The target was a bacterial DUF3024 domain-containing protein: MPAEIAPMTDTERWVVRQAVNERYGREVEIQDVETEIRLHIDDRELTLCPGFYWTDERGCHFVLSKTGDTRYRCMFFWRIRDRFATGREEYDDIGDCVTTLLKMQADEEARRLTGEDASGNA

The starting antibody Fv, with heavy (HC) and light (LC) chains each numbered sequentially, was: VH: DVQLVESGGGLVQPGGSRKLSCAASGFTFRRKGMHWVRQAPEKGLEWVAYINYDGSQIYYADTVKGRFTISRDNPKNTLFLQMTSLRSEDTAMYYCAREDPFSETVISSLDVWGAGTTVTVSS VL: DIQLTQSPASLAVSLGQRVTISCRASESKPKNLEDFLQWYQQKPGQPPKLLIYAADILQSGVPARFSGSGSGTDFSLNIHPVEEDDIAMYFCQQLLIKRTTFGGGTKLEIK

Modelled complex:
């Protein structure tokens, strides 16, 4: 039987909660979720992974999944079919994972508010 | 063949108890979250309860909290709903439903439903 | 605690016509429910059957005459052309991370 991914620890939860609450200056509800992830390209079955989900005031959704002992993946999206990764496939520190996730989302949100056309009026 | 089969319904007095079962086959039951949803005669669908794959996360609708208990026996591929302190407004067809995630994400739906079992609470 | 309001509660149409069923969510967090919004069909005497998930994606095996649309908190199910096999109740649902609610349902009949 393949080993299951261990649950999120109280420390992992605390780290994510602190980073998210600091980013938004208020308490944000973080929900426990499960995700099925293909950990290895040749796996016949997906692996059931614990994770965290939260959303902001502007309709963005965030998912951070634990994929092994001190291993994490994350994404954000407004629509799931257009989801954004952070450029790194996997993290070995949950603080780095959540901090990078929040920073990349902030950059993308700023780009959407100012437009994507590099030509501008300049 | 993916299948869910409910049983254990029937007629019961107000204040009584009843335990429903849902037998699963054709999929890896221990990897899926499960729901109970009920439908009163000639009414809409009302969500009742959720249990995740290993039973570590359980949620109830406010209308049944404290009276109903959802549980599962993964080795036997069976989902349960223990109902106590039954009221006339609990009269309904009770469905079990499988939660299935899409695209390796948290997005999910209720993709497989059983045929239901009827609970009638009357004095 | 997301409430879904469907309209109309019932309708009767002629074969071949277009039907549009509305589903509106109460104010919620998150504000955009597209990826969490499903449509179900329940034919008389049968359990519900998933038609559409994530607001606009057809479930496998569902005919192309069904479609979904909407964004934020306002969603629609469209059936065109309506066939006799479409006599059913239709329900919208939000399934937001383990918790779910259903709309009140819409009964479709053929004149």
């Amino acid at each position: 039987m393949p080993a299951e991914i261990a649950p999120m620890t109280d420390t992992e939860r605390w780290v994510v909660r602190q980073a998210v609450n600091e980013r938004y200056g208020r308490e944000v509800e973080i929900q426990d979720v499960e995700t099925e992830i293909r950990l290895h390209i040749d796996d016949r079955e997906l692996t059931l992974c614990p994770g965290f989900y939260w959303t902001d005031e502007r309709g963005c959704h965030f998912v951070l999944s634990k994929t092994g002992d001190t291993r994490y993946r994350c994404m954000f999206f407004w629509r799931i079919r257009d989801r954004f990764a952070t450029g790194r496939e996997e993290y070995d520190d949950i603080g780095d994972c959540v901090t990078t996730l929040l920073k990349m989302q902030a950059d993308e949100e700023a780009r959407r508010l100012t437009g994507e056309d590099a030509s501008g009026n300049a | 063949d993916v299948q869910l089969v409910e049983s254990g319904g029937g007629l019961v007095q107000p204040g009584g108890s009843r335990k429903l079962s849902c037998a699963a086959s054709g999929f890896t039951f221990r990897r899926k979250g499960m729901h109970w949803v009920r439908q009163a005669p000639e009414k809409g669908l009302e969500w009742v309860a959720y249990i995740n794959y290993d039973g570590s996360q359980i949620y109830y609708a406010d209308t049944v909290k404290g009276r109903f208990t959802i549980s599962r026996d993964n080795p036997k591929n069976t989902l349960f709903l223990q109902m106590t302190s039954l009221r006339s407004e609990d009269t309904a067809m009770y469905y079990c439903a499988r939660e299935d995630p899409f695209s390796e994400t948290v997005i999910s739906s209720l993709d497989v439903w059983g045929a239901g079992t009827t609970v009638t609470v009357s004095s | 605690d997301i409430q879904l309001t469907q309209s109309p509660a019932s309708l009767a149409v002629s074969l071949g016509q277009r039907v549009t069923i509305s589903c509106r969510a109460s104010e919620s967090k998150p504000k955009n429910l597209e990826d969490f919004l499903q449509w179900y069909q329940q034919k008389p005497g049968q359990p519900p059957k998933l038609l559409i998930y994530a607001a606009d994606i057809l479930q496998s095996g569902v005919p192309a005459r069904f479609s979904g649309s909407g964004s934020g908190t306002d969603f629609s199910l469209n059936i065109h052309p309506v066939e006799e096999d479409d006599i059913a109740m239709y329900f919208c649902q939000q399934l937001l991370i383990k918790r779910t609610t259903f709309g009140g349902g819409t009964k479709l009949e053929i004149k």

Every structure and outcome below was computed by a prediction model, and no binding was measured.

## Candidate 1

HC I107L altered a side chain resting against target Phe77 and Ile80. LC D35W replaced an aspartate that paired with target Arg79 and hydrogen-bonded to the Ile80 backbone. Binding was predicted to weaken greatly, and the candidate was dropped. It could not be placed reliably, although tryptophan plainly cannot reproduce the aspartate's salt bridge.

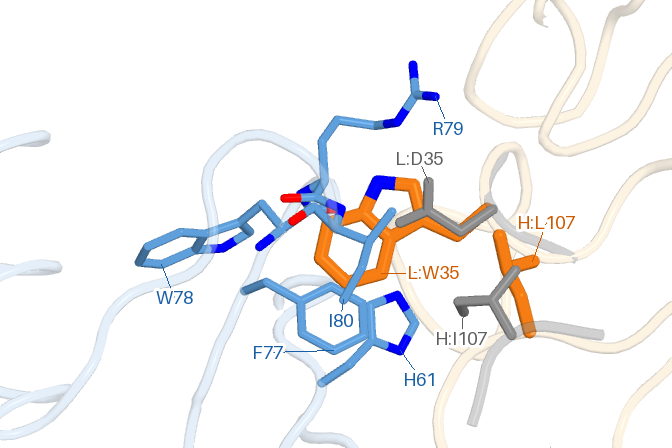
LC D35W and HC I107L are overlaid on the parent pose near target Phe77, Arg79 and Ile80, with old side chains gray, new ones orange and target residues blue. Throughout, dashed lines are the polar contacts of just the one model drawn; the text follows the consensus of the predictions, so the two can differ.

## Candidate 2

HC T105Q changed a contact with target Ile80, and LC I97E one with Gln31, Val33 and Tyr53. LC N32M removed an amide from a hydrogen-bond network involving target Gly59, His61 and Trp78. The candidate was far inferior by the score and was discarded. The pose shifted, both new polar residues only grazed the target, and methionine lost the bonds to Gly59 and Trp78. Polar and nonpolar groups were probably both misplaced.

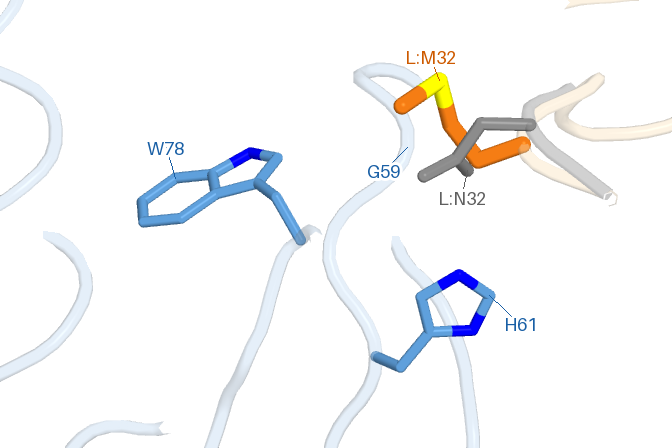
LC N32M is shown with target Gly59, His61 and Trp78.

## Candidate 3

HC T105F and I107M varied two neighbors of target Ile80, the second also touching Phe77. Predicted binding was essentially unchanged, so the parent sequence stayed. Methionine kept both contacts, while phenylalanine additionally reached target Thr35, Val63, Met75 and Arg83. Polar contacts lost elsewhere may have offset this packing.

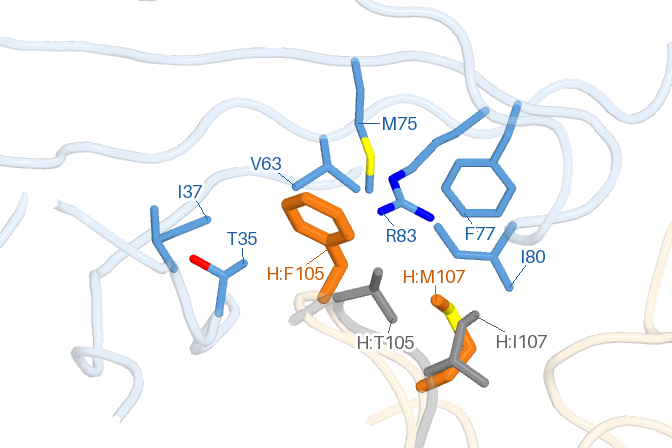
HC T105F and I107M are shown with target Val63, Met75, Phe77 and Ile80.

## Candidate 4

HC P101K replaced a proline lying against target Glu36, and HC F102L a phenylalanine with no stable partner. The pair was predicted to strengthen binding and entered the parent sequence. Lysine met target Glu34, leucine reached Ile80, and HC Glu104 gained a backbone hydrogen bond with Glu36. A positive charge beside acidic residues and an added hydrophobic contact could each have helped.

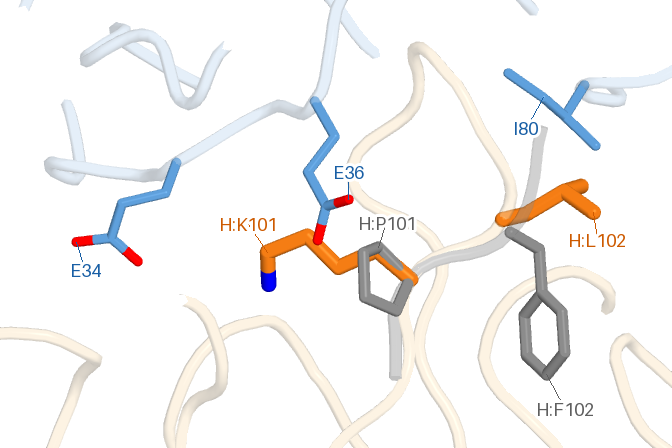
HC P101K and F102L are shown with target Glu34, Glu36 and Ile80.

## Candidate 5

HC K32D reversed the charge facing target Glu36, LC D56S removed the partner of Arg79 and Arg81, and LC I97Y enlarged a contact with Val33 and Tyr53. Together they were predicted to destabilize the complex severely and were rejected. Tyrosine preserved the packing, but serine scarcely reached Arg81. The new aspartate sat near Glu36, suggesting that repulsion had replaced attraction.

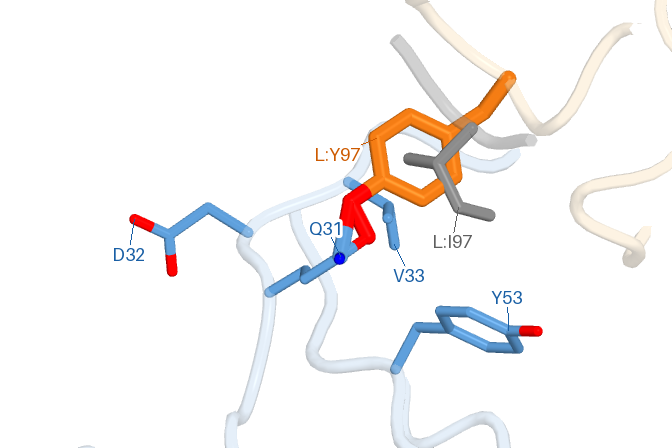
LC I97Y is shown with target Gln31, Val33 and Tyr53.

## Candidate 6

HC Y53R replaced a ring touching target Glu34 and Leu48, while LC D56Y removed the salt bridges to Arg79 and Arg81. This candidate was predicted to bind more weakly and was set aside. Arginine retained only Leu48, and tyrosine leaned on Arg79. The HC Lys32 and LC Asp35 salt bridges also disappeared, so the cost may have been partly indirect.

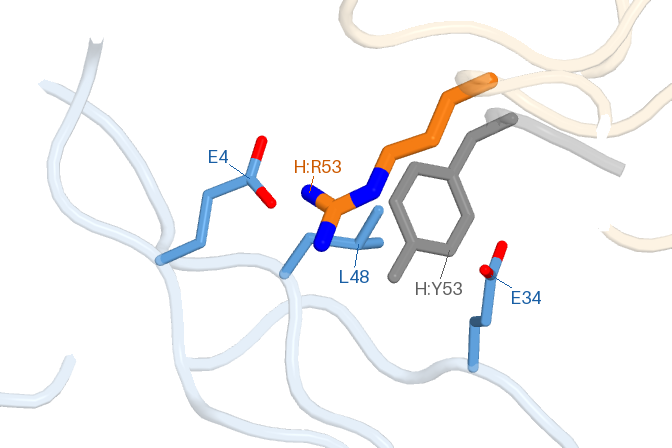
HC Y53R is shown with target Glu34 and Leu48.

## Candidate 7

HC V106S put a hydroxyl where valine touched target Val33, Tyr53 and Val63. LC D35W again removed the carboxylate beside Arg79. A large loss of binding was predicted, leaving the parent sequence in place. No dependable arrangement emerged, and either the lost salt bridge or a polar group in a hydrophobic patch could have been responsible.

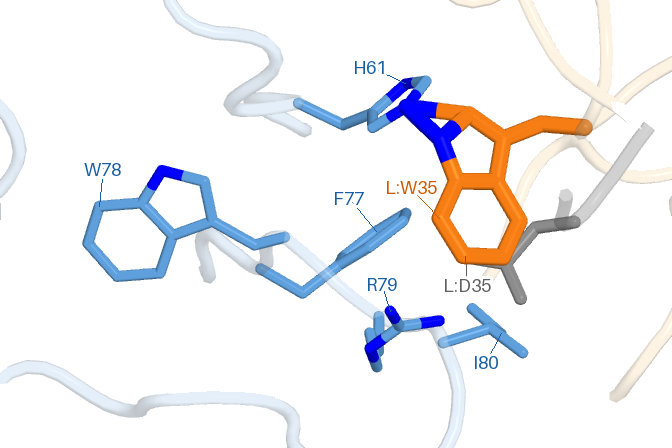
LC D35W is shown with target Trp78, Arg79 and Ile80.

## Candidate 8

LC N32V removed the amide bonded to the target Gly59 and Trp78 backbones. LC F36H changed a contact with His61, and LC I57Y a marginal one with Arg81. The score placed this candidate far below the parent sequence, which was kept. Histidine hydrogen-bonded to target Tyr53 and tyrosine to Arg81, but valine offered only packing. The new bonds apparently could not make up for the lost interactions.

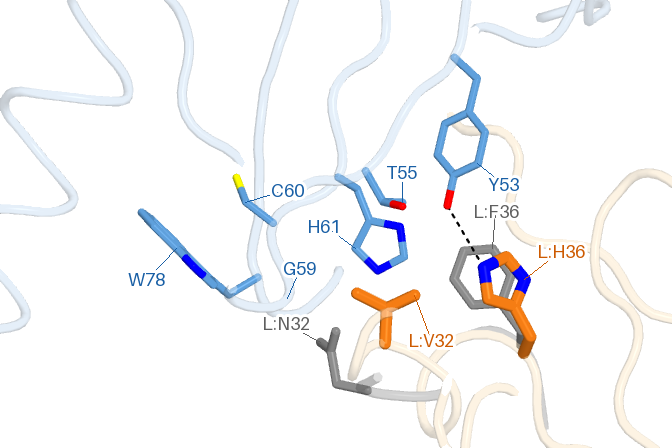
LC N32V and F36H are shown with target Tyr53, Gly59, His61 and Trp78.

## Candidate 9

HC N52Y replaced a hydrogen-bond partner of target Glu34, and HC V106L enlarged the residue against Val33, Tyr53 and Val63. The candidate was predicted to bind much more weakly and was abandoned. Tyrosine touched Glu34 without bonding, leucine kept valine's partners, and HC Ile107 lost target Phe77. These modest changes did not fully explain so large an effect.

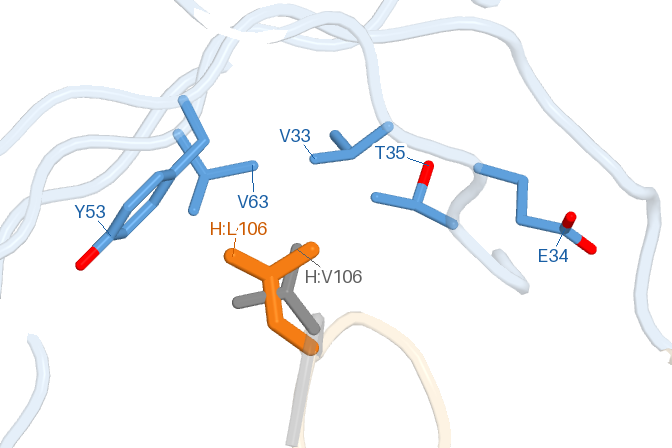
HC V106L is shown with target Val33, Tyr53 and Val63.

## Candidate 10

HC E104G removed a side chain touching target Ile37, at a position whose backbone bonded to Glu36. LC K98H replaced a lysine that only brushed Gln31. The mutations were predicted to stabilize the complex, and both were carried forward. Glycine preserved the backbone bond, histidine hydrogen-bonded to Gln31, and HC Thr28 bonded to target Glu45. Removing an acid near Glu36 may have helped, although HC Asp100 now lay close to it.

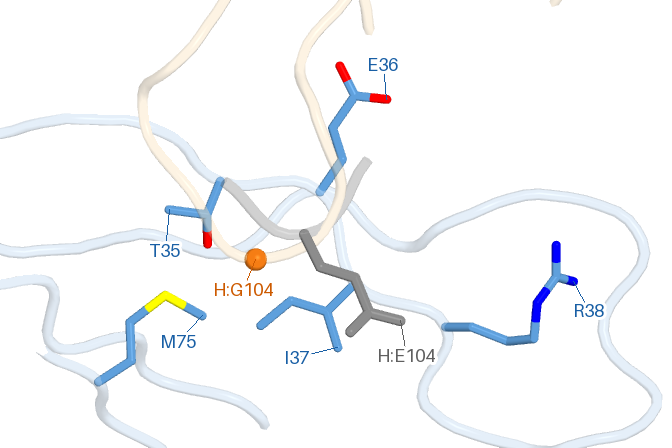
HC E104G is shown with target Glu36 and Ile37.

## Candidate 11

HC G104Y added a ring where the backbone bonded to target Glu36. HC T105F altered contacts with Met75 and Ile80, and HC I107V those with Phe77 and Ile80. Weaker binding was predicted, and none was retained. Tyrosine touched target Ile37, but the backbone bond vanished, as did the HC Lys32 salt bridge. Phenylalanine kept only Met75 and valine only Ile80, suggesting a poorly seated loop.

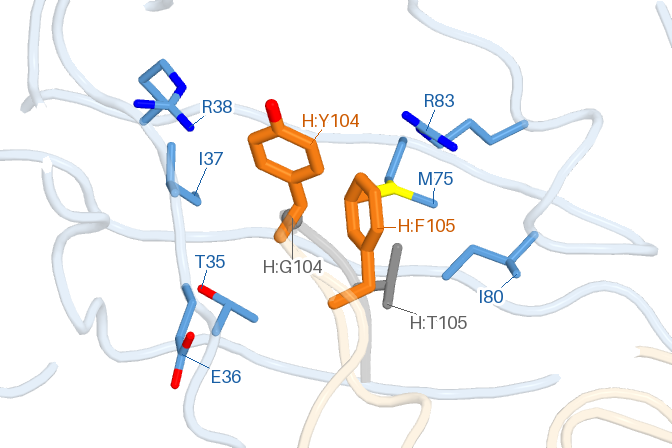
HC G104Y and T105F are shown with target Glu36, Ile37, Met75 and Ile80.

## Candidate 12

HC K32Y replaced the lysine paired with target Glu36, and LC H98L the histidine bonded to Gln31. The result was markedly inferior by the score and was not pursued. Tyrosine found no lasting partner, and leucine hardly reached Gln31. As in candidate 5, the missing lysine was a plausible cause, though not an isolated one.

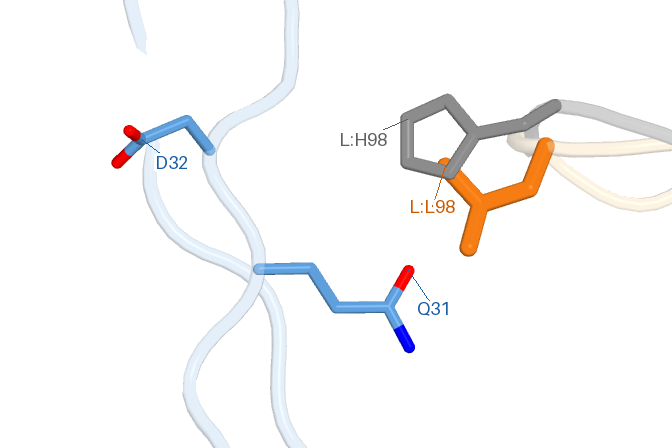
LC H98L is shown with target Gln31 and Asp32.

## Candidate 13

LC P30G removed a contact with target Thr55, while LC D56Y again gave up the salt bridges to Arg79 and Arg81. The pair was predicted to leave binding about the same and was not adopted. Glycine made no persistent contact, but tyrosine lay along Arg81 and hydrogen-bonded to its backbone. The aspartate therefore appeared replaceable, and was unlikely by itself to explain candidate 6.

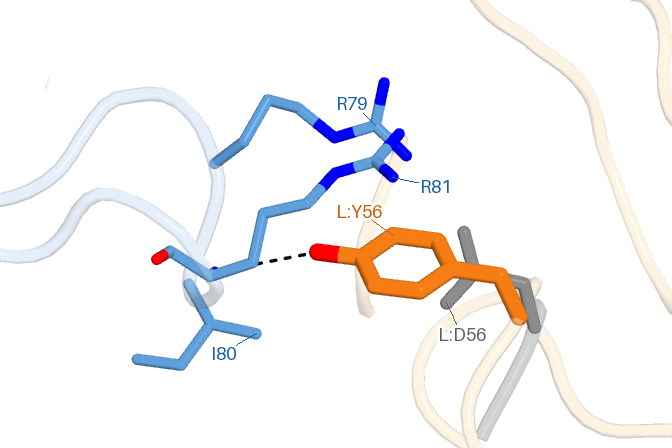
LC D56Y is shown with target Arg79, Ile80 and Arg81.

## Candidate 14

HC R31Y changed a contact with target Pro2. LC N32D placed a charge in the network with Gly59, His61 and Trp78. The complex was predicted to be less stable, so the parent sequence stood. Tyrosine settled against target Leu48, while aspartate disengaged. A carboxylate cannot donate hydrogen bonds to backbone carbonyls, which probably contributed.

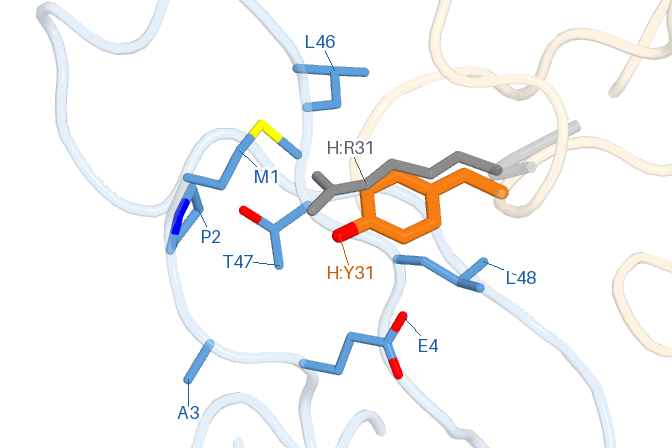
HC R31Y is shown with target Pro2 and Leu48.

## Candidate 15

HC R31K varied the residue against target Pro2, HC S103E replaced a serine bonded to the Glu36 backbone, and LC A55L enlarged a residue at the fringe of Arg79. This candidate was predicted to bind more tightly and became the parent sequence. Lysine formed a salt bridge with target Glu45. Glutamate lay against Ile37 and Leu46, bonding to the Arg38 backbone and, through its own backbone, to Arg83. Leucine remained peripheral, so the HC mutations seemed the likelier contributors.

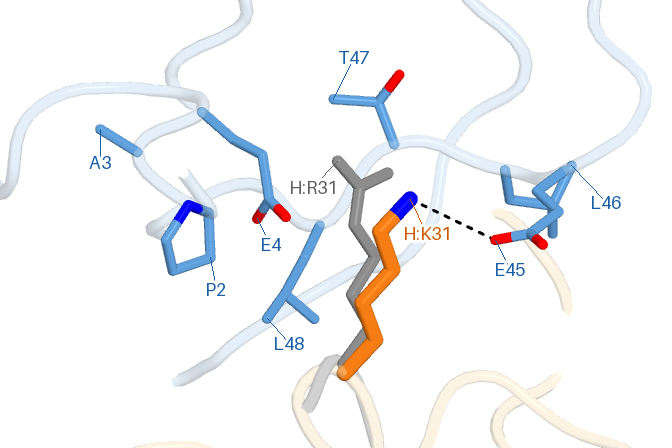
HC R31K is shown with target Pro2, Glu45 and Leu46.

## Candidate 16

HC K101D reversed the charge beside target Glu34, LC D35H removed the acid paired with Arg79, and LC I97P altered the contact with Gln31, Val33 and Tyr53. Binding was predicted to weaken sharply, and the candidate was rejected. Its placement was too uncertain to interpret, but repulsion, a lost salt bridge and a constrained backbone were all possible causes.

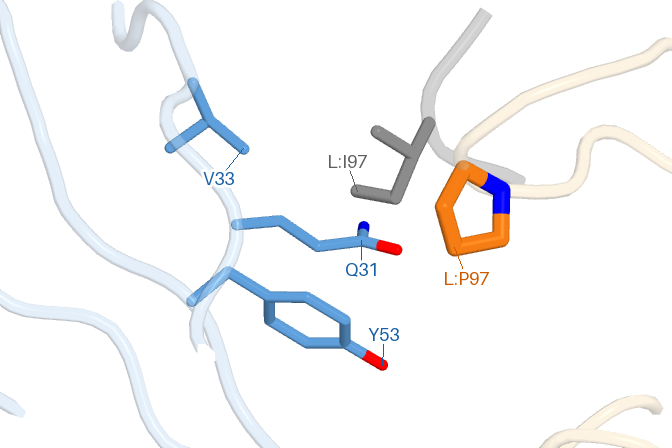
LC I97P is overlaid on the parent pose near target Gln31, Val33 and Tyr53.

## What the predictions favored

Candidate 15 was the best overall, far superior to the start by the score and with a confidently predicted interface. It carried HC R31K, P101K, F102L, S103E and E104G, with LC A55L and K98H: VH: DVQLVESGGGLVQPGGSRKLSCAASGFTFRKKGMHWVRQAPEKGLEWVAYINYDGSQIYYADTVKGRFTISRDNPKNTLFLQMTSLRSEDTAMYYCAREDKLEGTVISSLDVWGAGTTVTVSS VL: DIQLTQSPASLAVSLGQRVTISCRASESKPKNLEDFLQWYQQKPGQPPKLLIYALDILQSGVPARFSGSGSGTDFSLNIHPVEEDDIAMYFCQQLLIHRTTFGGGTKLEIK

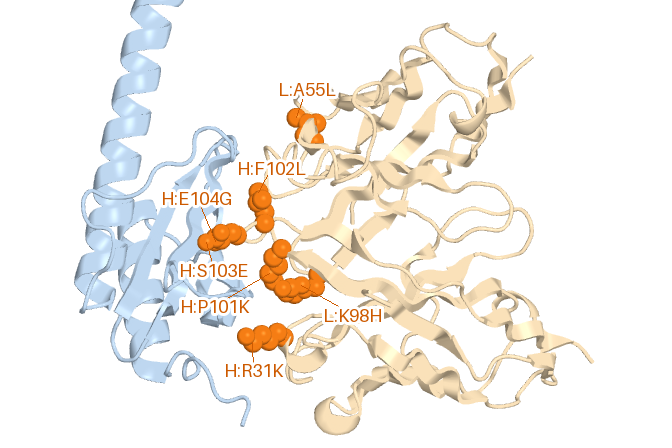
The final complex is shown with the target pale blue, the binder pale orange and the mutated side chains as orange spheres.

Mutations always came in groups, so individual preferences remained inferences. The predictions favored lysines at HC 31, 32 and 101 facing target Glu45, Glu36 and Glu34, and LC Asp35 facing Arg79. Hydrogen bonding was best supplied by LC Asn32 at the target Gly59 and Trp78 backbones, HC Asn52 at Glu34, LC His98 at Gln31, HC Glu103 at Arg38 and the HC Gly104 backbone at Glu36.

The nonpolar surface favored moderately sized aliphatic side chains: HC Leu102 and Ile107 around target Ile80, and HC Val106 and LC Ile97 against Val33 and Tyr53. HC 105, HC 107 and LC 56 tolerated some substitutions, though without predicted gain.

The predictions argued against acids at HC 32 or 101, polar residues at HC 106 or LC 97, and a bulky ring at HC 104. Above all, every candidate that replaced HC Lys32, LC Asn32 or LC Asp35 was predicted to bind more weakly.